An isoleucine, set on a helix among lysines and an arginine, stood out as a greasy spot in a largely polar, positively charged site. It belonged to the target, a lipopolysaccharide core biosynthesis protein from Candidatus Magnetomorum sp. HK-1, or possibly one domain of it. None of the binders described here was made or tested; their structures and binding effects were all computed.

Target sequence: MNMAELYQYNQSLIDSATRLKEGHRNSLFNWFSAQPEGVRVDALRLMRKNLGKYKSKLNNETYAEILYSSLIVALNKMRIIETTKAHKRGMDSEQGRKITQIKIARIIEERKRSRNAKKRDFISQLFAEIDQLRKEGLSWREIEKYFLRNHRKKISYAYIQQEFNRIKNCRMKL

Starting minibinder, 73 residues: SDIFDVFMGLETREEVYAYAASLVRDRGMDEQEIIGTVQERAKEKGKFDTPEVNEVLLFISNYFDEAWDAANQ

The predicted pose of the binder on its target:
């Protein structure tokens, strides 16, 4: 720790966003500086992709920490890629067949998740409205009918109840 | 439980994908939580940056990249 020369920054945000300890993060910068410029530029391209995953955490007070964290994650991935590059380039037809099977199973799962993600977003947007309807005494089945009538969304009462409780419990954990 | 030991015992991409998916589904772990845990445990065991560990990490990363691409098409 440098006790005399501190710039203020949110270290806990960087720790949580990267899940990498400071020593690991420092070693990535040492590695980065030793790379050819083409590798360094590609790491920045990957950083931009990662930044999209953190957009919900961006604000004027944390922008620099999130940008830095996105870079750290990109550097970590680039070091892994560069050390396994020959293996990645040498992928054989057997791995291609296994990838195809995994992709098919994932497509089926992702279709289910995508439908549920839209329902989750919708229920999350209406969380306060659902909470008020419950306070007014409506059953979950009545709320299902309310959703169909007033929002033109058919979502089962069981799923509405499940997601409402999940969101409520998740908010208490944060 | 020590997810590093489980990952290192897996023999195929399919097994790595299935286990990574189970960590997300059953434990609510995200990609960086999984990657960081595996790397930290590898460091503790003197296996950091070895080919066998990095191959597993790449499969984990590929799983999450494919999931992200599918969700954002």
């Amino acid at each position: 720790m440098n006790m005399a020369e501190l710039y203020q920054y949110n270290q806990s945000l960087i720790d949580s966003a990267t899940r990498l300890k400071e020593g690991h993060r420092n070693s990535l910068f040492n590695w980065f500086s030793a790379q050819p410029e083409g590798v360094r530029v590609d790491a920045l391209r990957l950083m931009r992709k990662n930044l999209g995953k953190y957009k919900s955490k961006l604000n004027n007070e944390t922008y620099a920490e999130i940008l830095y964290s996105s870079l750290i994650v990109a550097l970590n991935k680039m070091r892994i890629i560069e050390t396994t590059k020959a293996h990645k380039r040498g992928m054989d037809s057997e791995q291609g067949r296994k990838i195809t099977q995994i992709k098919i199973a994932r497509i089926i799962e992702e279709r289910k998740r995508s439908r549920n993600a839209k329902k989750r977003d919708f229920i999350s947007q209406l969380f306060a409205e659902i909470d008020q309807l419950r306070k007014e005494g409506l059953s979950w089945r009545e709320i299902e009918k309310y959703f169909l009538r007033n929002h033109r969304k058919k979502i089962s009462y069981a799923y509405i109840q499940q997601e409402f409780n999940r969101i409520k419990n998740c908010r208490m954990k944060l | 439980s020590d997810i590093f030991d489980v990952f290192m015992g897996l023999e195929t991409r399919e097994e790595v994908y299935a286990y990574a998916a189970s960590l997300v589904r059953d434990r609510g772990m995200d990609e960086q939580e999984i990657i960081g845990t595996v790397q930290e445990r590898a460091k503790e065991k003197g296996k950091f940056d070895t080919p066998e560990v990095n191959e597993v990490l790449l499969f984990i990363s590929n799983y999450f990249d494919e999931a992200w691409d599918a969700a954002n098409q």

That isoleucine, the target's Ile80, lay against Asn54, Leu57 and Leu58 of the binder's fourth helix. Farther along, the binder's Asp65 and Asp69 formed salt bridges with the target's Lys77 and Lys49. From the binder's third helix, Glu31, Glu33 and Glu40 paired with the target's Lys53, Arg19 and Lys21. This design served as the first lead.

With arginine in place of Ala70, the binder was expected to bind about as tightly. Neither side chain at this fourth-helix position kept steady contact with the target. The pose shifted and the binder's Lys43 gained a hydrogen bond and packing with the target's His24, but without net benefit, and the change was dropped.

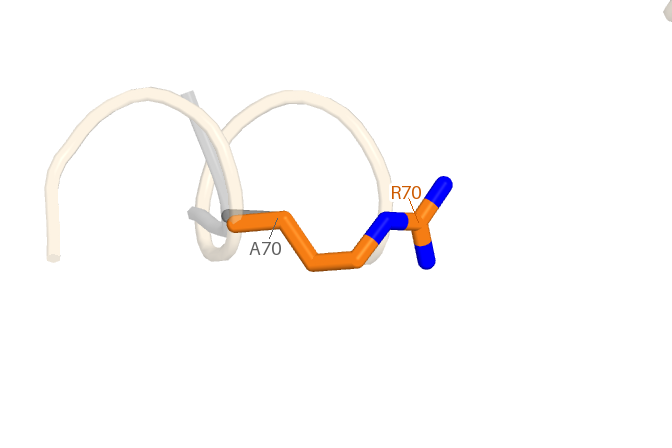
Arginine (orange) in place of the binder's Ala70 (gray), with no target residue, blue in other close-ups, near enough to draw. In every panel, a dashed line is a polar contact in that particular model; the text goes by what most predictions agree on, which may be fewer bonds.

Grafting leucine in place of Gln39, threonine in place of Glu55 and tyrosine in place of Trp68 onto the current lead greatly loosened its predicted grip. Gln39 had hydrogen-bonded to the target's Asn76 and rested against its His24, Trp68 had leaned on the target's Lys53, and Glu55 had no regular partner. Leucine's side chain cannot form that hydrogen bond, a plausible cost, but the mutant could not be placed reliably and no single change could be blamed. All three were discarded.

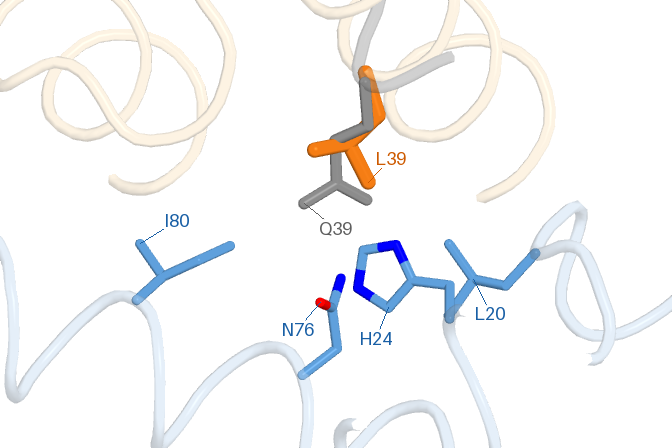
Leucine in place of the binder's Gln39, with the target's Leu20, His24, Asn76 and Ile80.

If isoleucine was put in place of Phe59, the binder was predicted to bind about equally well. Neither hydrophobic residue engaged the target steadily from this spot on the fourth helix, so the aromatic ring seemed dispensable. The current lead stayed as it was.

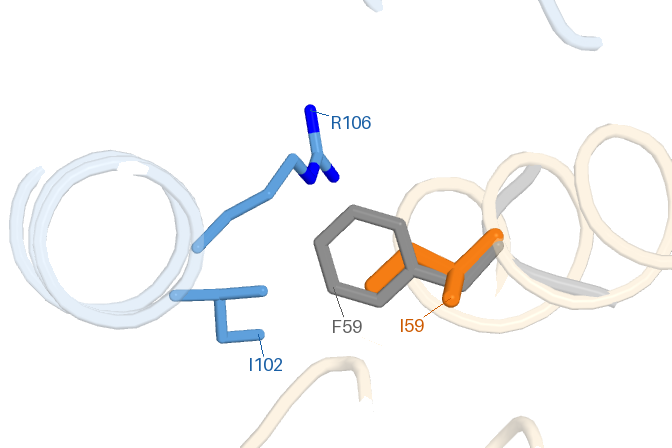
Isoleucine in place of the binder's Phe59, with the target's Ile102 and Arg106.

With histidine in place of Arg13, methionine in place of Leu58 and tryptophan in place of Tyr63, the binder was expected to bind less tightly. Leu58 had nestled against the target's Ile80 and Thr84, whereas methionine kept only Thr84. The histidine, on the second helix, merely grazed the target's Arg106, and position 63 stayed out of steady contact. Poorer cover of Ile80 may have been the cost, though the methionine was never tried alone. The mutant was set aside.

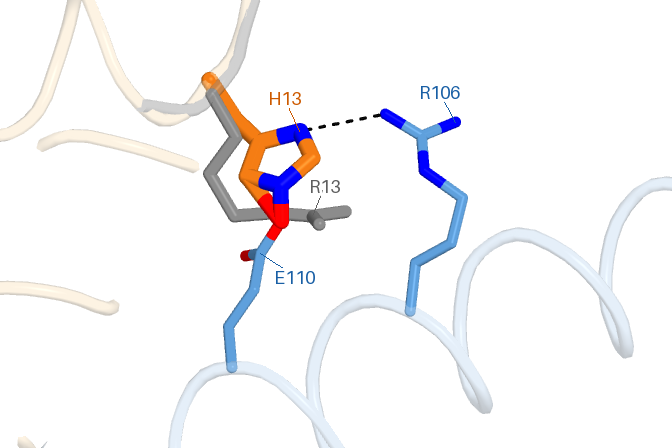
Histidine in place of the binder's Arg13, with the target's Arg106 and Glu110.

Introducing arginine in place of Leu57 sharply weakened the current lead's modelled hold on the target. This fourth-helix leucine had pressed against the target's Ile80, and the mutant had no dependable binding pose. A long, charged side chain was probably a poor match for that hydrocarbon surface, where it would shed water with little in return. Leucine was retained.

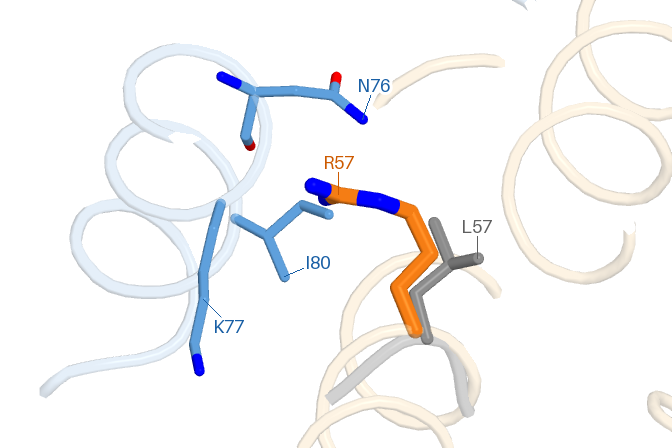
Arginine in place of the binder's Leu57, with the target's Asn76, Lys77 and Ile80.

When lysine was put in place of Arg13, and aspartate in place of both Phe59 and Asn62, the binder was predicted to bind better. The pose shifted, but none of these positions touched the target steadily before or after, so direct contacts did not explain the gain. Added negative charge on the fourth helix may have suited the basic site from a distance. This mutant became the current lead, carrying all three changes forward.

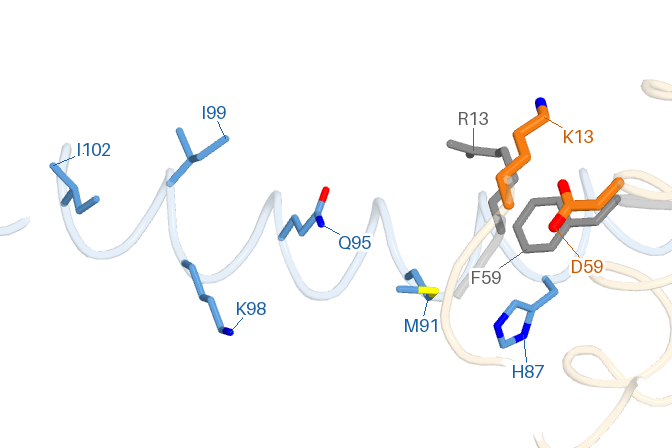
Lysine in place of the binder's Arg13 and aspartate in place of its Phe59, with target residues including His87, Lys98 and Ile102.

With aspartate in place of Glu33 and glutamine in place of Asn54, weaker binding was expected. The shorter aspartate kept the salt bridge to the target's Arg19 but no longer packed against it. The longer glutamine met the target's Thr83 instead of Ile80, and the binder's Leu58 also left Ile80. These losses apparently outweighed a new contact between the binder's Trp68 and the target's Lys49. Neither change was kept.

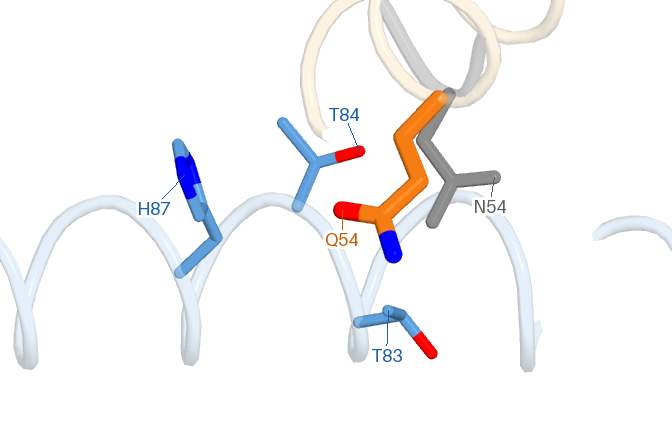
Glutamine in place of the binder's Asn54, with the target's Thr83, Thr84 and His87.

Grafting tyrosine in place of Glu31 and leucine in place of Phe48 onto the current lead made its computed grip far weaker. Glu31 had formed a salt bridge with the target's Lys53, while Phe48, in the loop between the contacting helices, had lain against the target's His24 and Arg79. No trustworthy pose emerged. Losing the charge, the flat ring at position 48 or both could have been responsible, and the pair was rejected.

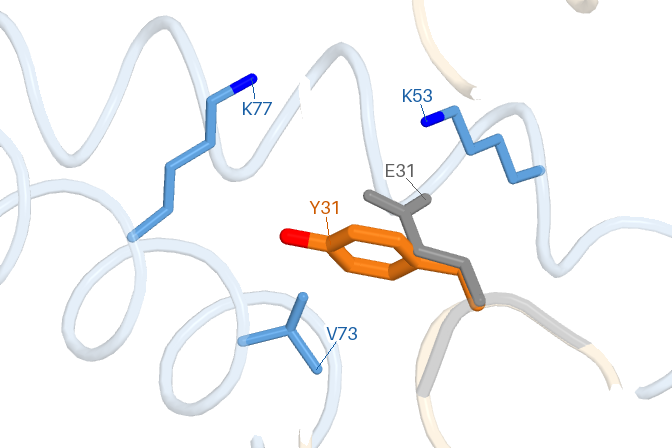
Tyrosine in place of the binder's Glu31, with the target's Lys53, Val73 and Lys77.

If alanine stood in place of Leu10, the binder was predicted to bind much as before. This loop position had no lasting contact with the target in either form, which probably explained why trimming it mattered so little. The current lead kept its leucine.

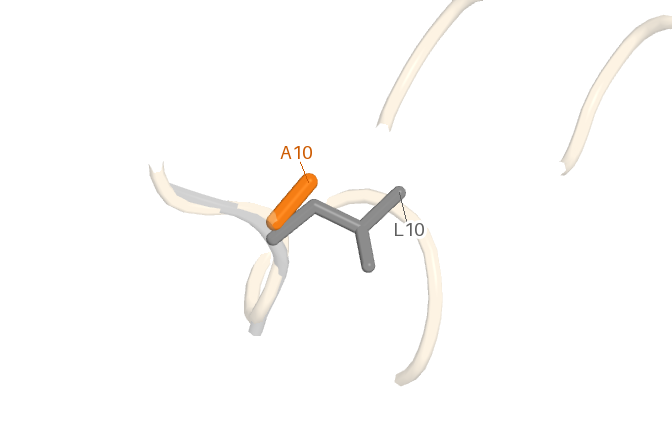
Alanine in place of the binder's Leu10, with no target residue close enough to show.

With tyrosine in place of Ser61, the binder was expected to bind more tightly. The serine, on the fourth helix, had hydrogen-bonded to the target's Lys77. Tyrosine instead lay against that lysine and hydrogen-bonded to the target's Asn76, while the binder's Gln32 moved its packing from the target's Arg19 to Thr18. A ring can cover the hydrocarbon stretch of a lysine while its hydroxyl reaches a polar partner, which likely suited this spot. The mutant became the current lead.

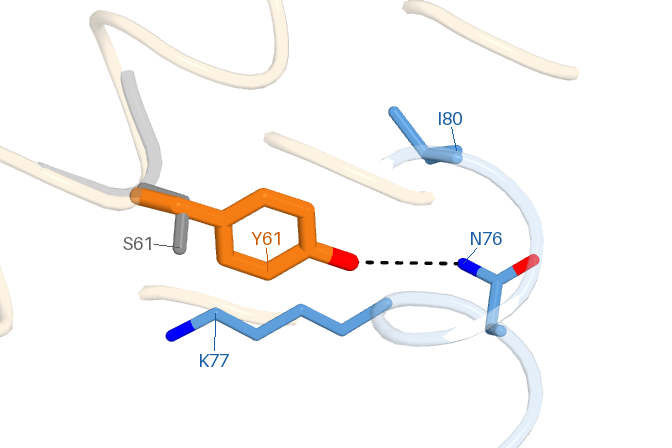
Tyrosine in place of the binder's Ser61, with the target's Asn76, Lys77 and Ile80.

Putting asparagine in place of Lys43 and glutamine in place of Asp49 loosened the current lead's predicted grip. Asparagine preserved the hydrogen bond to the target's His24 but lost the lysine's packing there. In the loop, Asp49 had only brushed the target's Thr83, whereas glutamine hydrogen-bonded to its Asn76 and Arg79 and touched Ile80. Among other rearrangements, the binder's Glu33 lost both salt bridge and packing with the target's Arg19, which paired with the binder's Glu40 instead. The new contacts seemingly did not repay those lost, and the mutant was dropped.

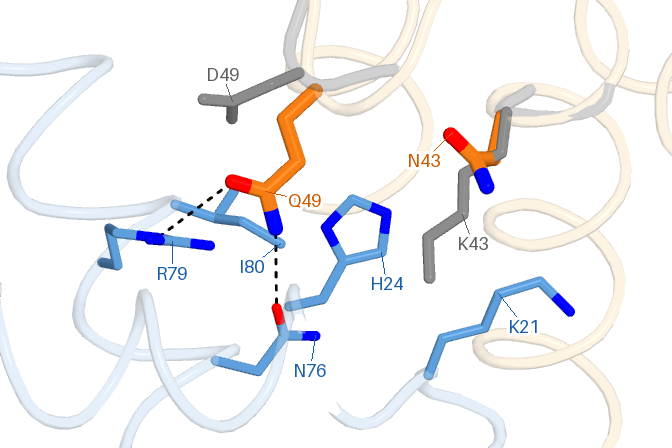
Glutamine in place of the binder's Asp49 and asparagine in place of its Lys43, with the target's Lys21, His24, Asn76, Arg79 and Ile80.

When phenylalanine was put in place of both Glu33 and Leu57, and proline in place of Glu40, the binder was predicted to bind far worse. The glutamates had paired with the target's Arg19 and Lys21, and the leucine had covered its Ile80. The mutant's position on the target was uncertain. Lost salt bridges, a proline disrupting the third helix and crowding at Ile80 were all possible causes, and none of the changes went forward.

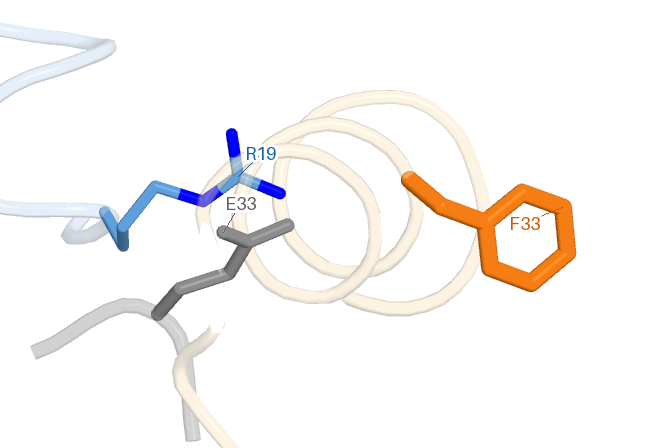
Phenylalanine in place of the binder's Glu33, with the target's Arg19.

With phenylalanine in place of Tyr19, the binder was expected to hold on about as tightly. The change removed only a hydroxyl from a second-helix residue that had no steady target partner either way. It was not adopted.

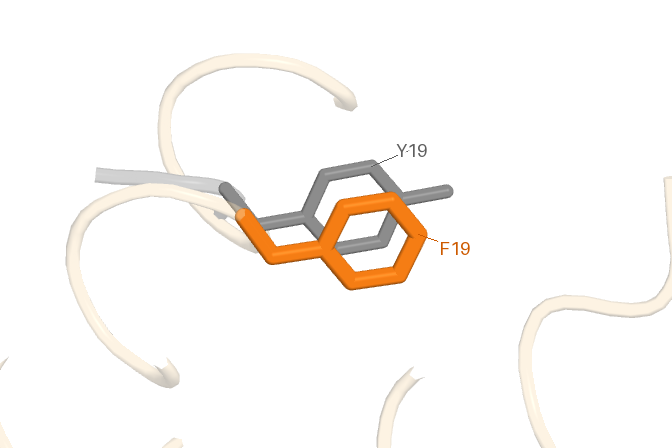
Phenylalanine in place of the binder's Tyr19, with no target residue within drawing range.

Grafting glutamine in place of Ile35 and threonine in place of Asp49 onto the current lead severely weakened its modelled grip. The old residues had only skimmed the target's Asn76 and Thr83, respectively, and the mutant gave no reliable pose, so contacts offered little explanation. Ile35 may have supported the packing of the binder's own helices, or the charge of Asp49 may have mattered. Both were retained.

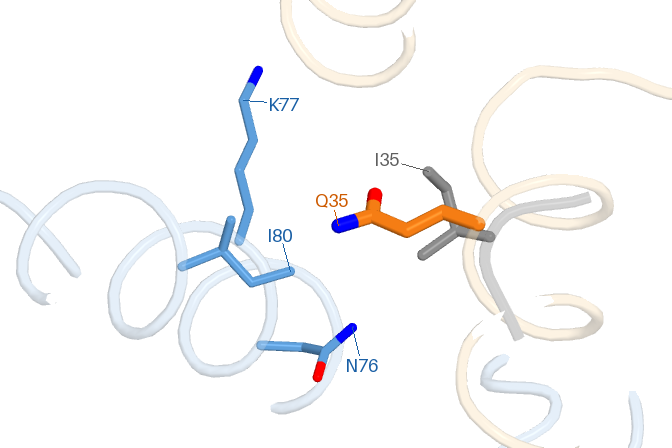
Glutamine in place of the binder's Ile35, with the target's Asn76, Lys77 and Ile80.

If phenylalanine stood in place of Lys43, glutamate in place of Trp68 and isoleucine in place of Asp69, the binder was predicted to bind about equally well. Position 43 let go of the target's His24, and position 69 lost a faint touch on its Lys49. Position 68 traded packing against the target's Gly52 and Lys53 for a salt bridge with Lys49. Elsewhere, the binder's Asp49 paired with the target's Arg79, and the binder's Tyr61 reached the target's Ile80. Gains and losses appeared to cancel, and the current lead stood.

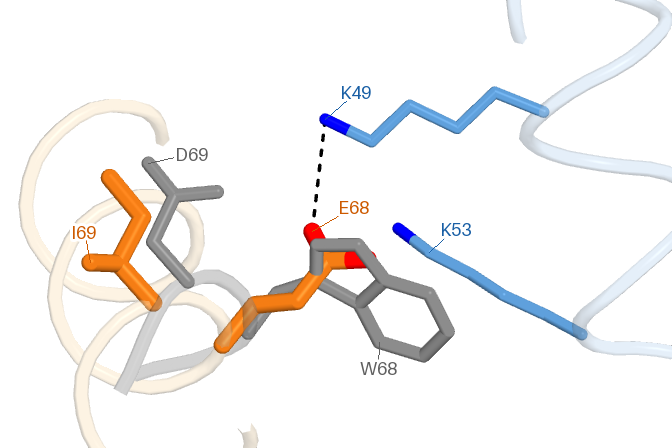
Glutamate in place of the binder's Trp68 and isoleucine in place of its Asp69, with the target's Lys49 and Lys53.

With alanine in place of Gly36 and aspartate in place of Glu55, tighter binding was expected. The glycine, on the third helix, had hardly reached the target's Arg19 and Leu20, but alanine sat against Arg19. The new aspartate lightly touched the target's Thr84 and Lys88, and the binder's Asp49 gained a salt bridge with the target's Arg79. Alanine's methyl group may have filled a gap and steadied the helix, although the two changes were not tried separately. Both were kept.

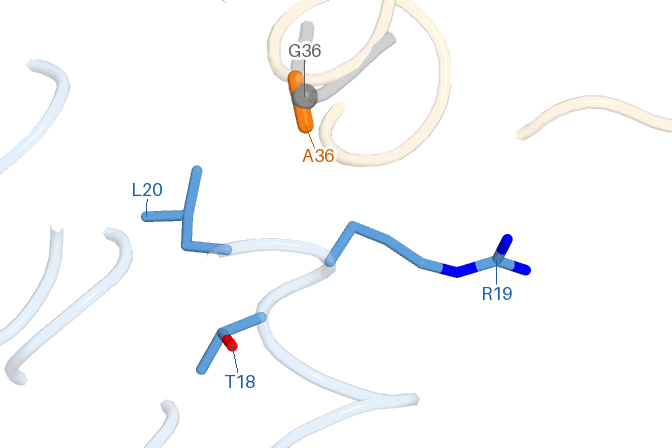
Alanine in place of the binder's Gly36, with the target's Thr18, Arg19 and Leu20.

That mutant was the best design overall, with a confidently modelled interface and far better predicted binding than the start. It carried lysine in place of Arg13, alanine in place of Gly36, tyrosine in place of Ser61, and aspartate in place of Glu55, Phe59 and Asn62.

Final sequence: SDIFDVFMGLETKEEVYAYAASLVRDRGMDEQEIIATVQERAKEKGKFDTPEVNDVLLDIYDYFDEAWDAANQ

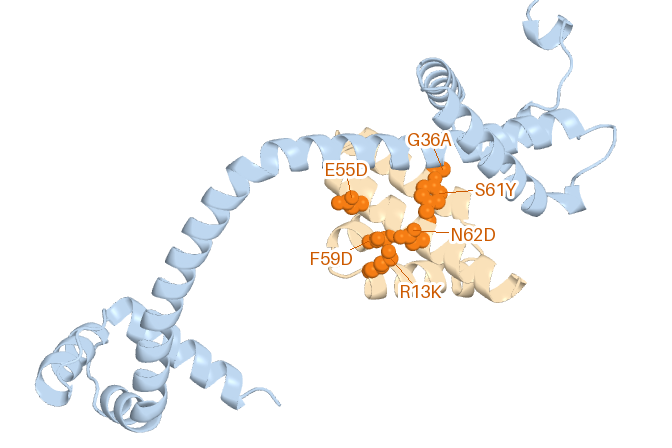
The final complex, with the target pale blue, the binder pale orange and the side chains that differ from the start as orange spheres.

For this target, the predictions favored hydrophobic cover of its Ile80, supplied by the binder's Leu57 and Leu58 with Asn54 alongside. They also favored tyrosine at binder position 61, the only improvement isolated as a single change. Its packing against the target's Lys77 persisted in the final model, although its hydrogen bond did not. On the binder's third helix, the preferred design had glutamines at 32 and 39 hydrogen-bonding to the target's Thr18 backbone and Asn76, and a small alanine at 36 against the target's Arg19. In the loop, the binder's Phe48 laid a ring against the target's His24 and Arg79.

Around this center, the predictions favored acids facing the target's bases: binder Glu31 with target Lys53, and likewise Glu33 with Arg19, Glu40 with Lys21, Asp49 with Arg79, and Asp65 with Lys49 and Lys77. Binder positions 10, 19, 59 and 70 tolerated the single changes tried but gained nothing from them. The clearest thing to avoid was arginine at binder position 57. Less certainly, because the changes came in groups, the predictions argued against pulling away from the target's Ile80, removing the third helix's interface acids, putting proline in that helix, or giving up the binder's Ile35, Gln39 or Phe48.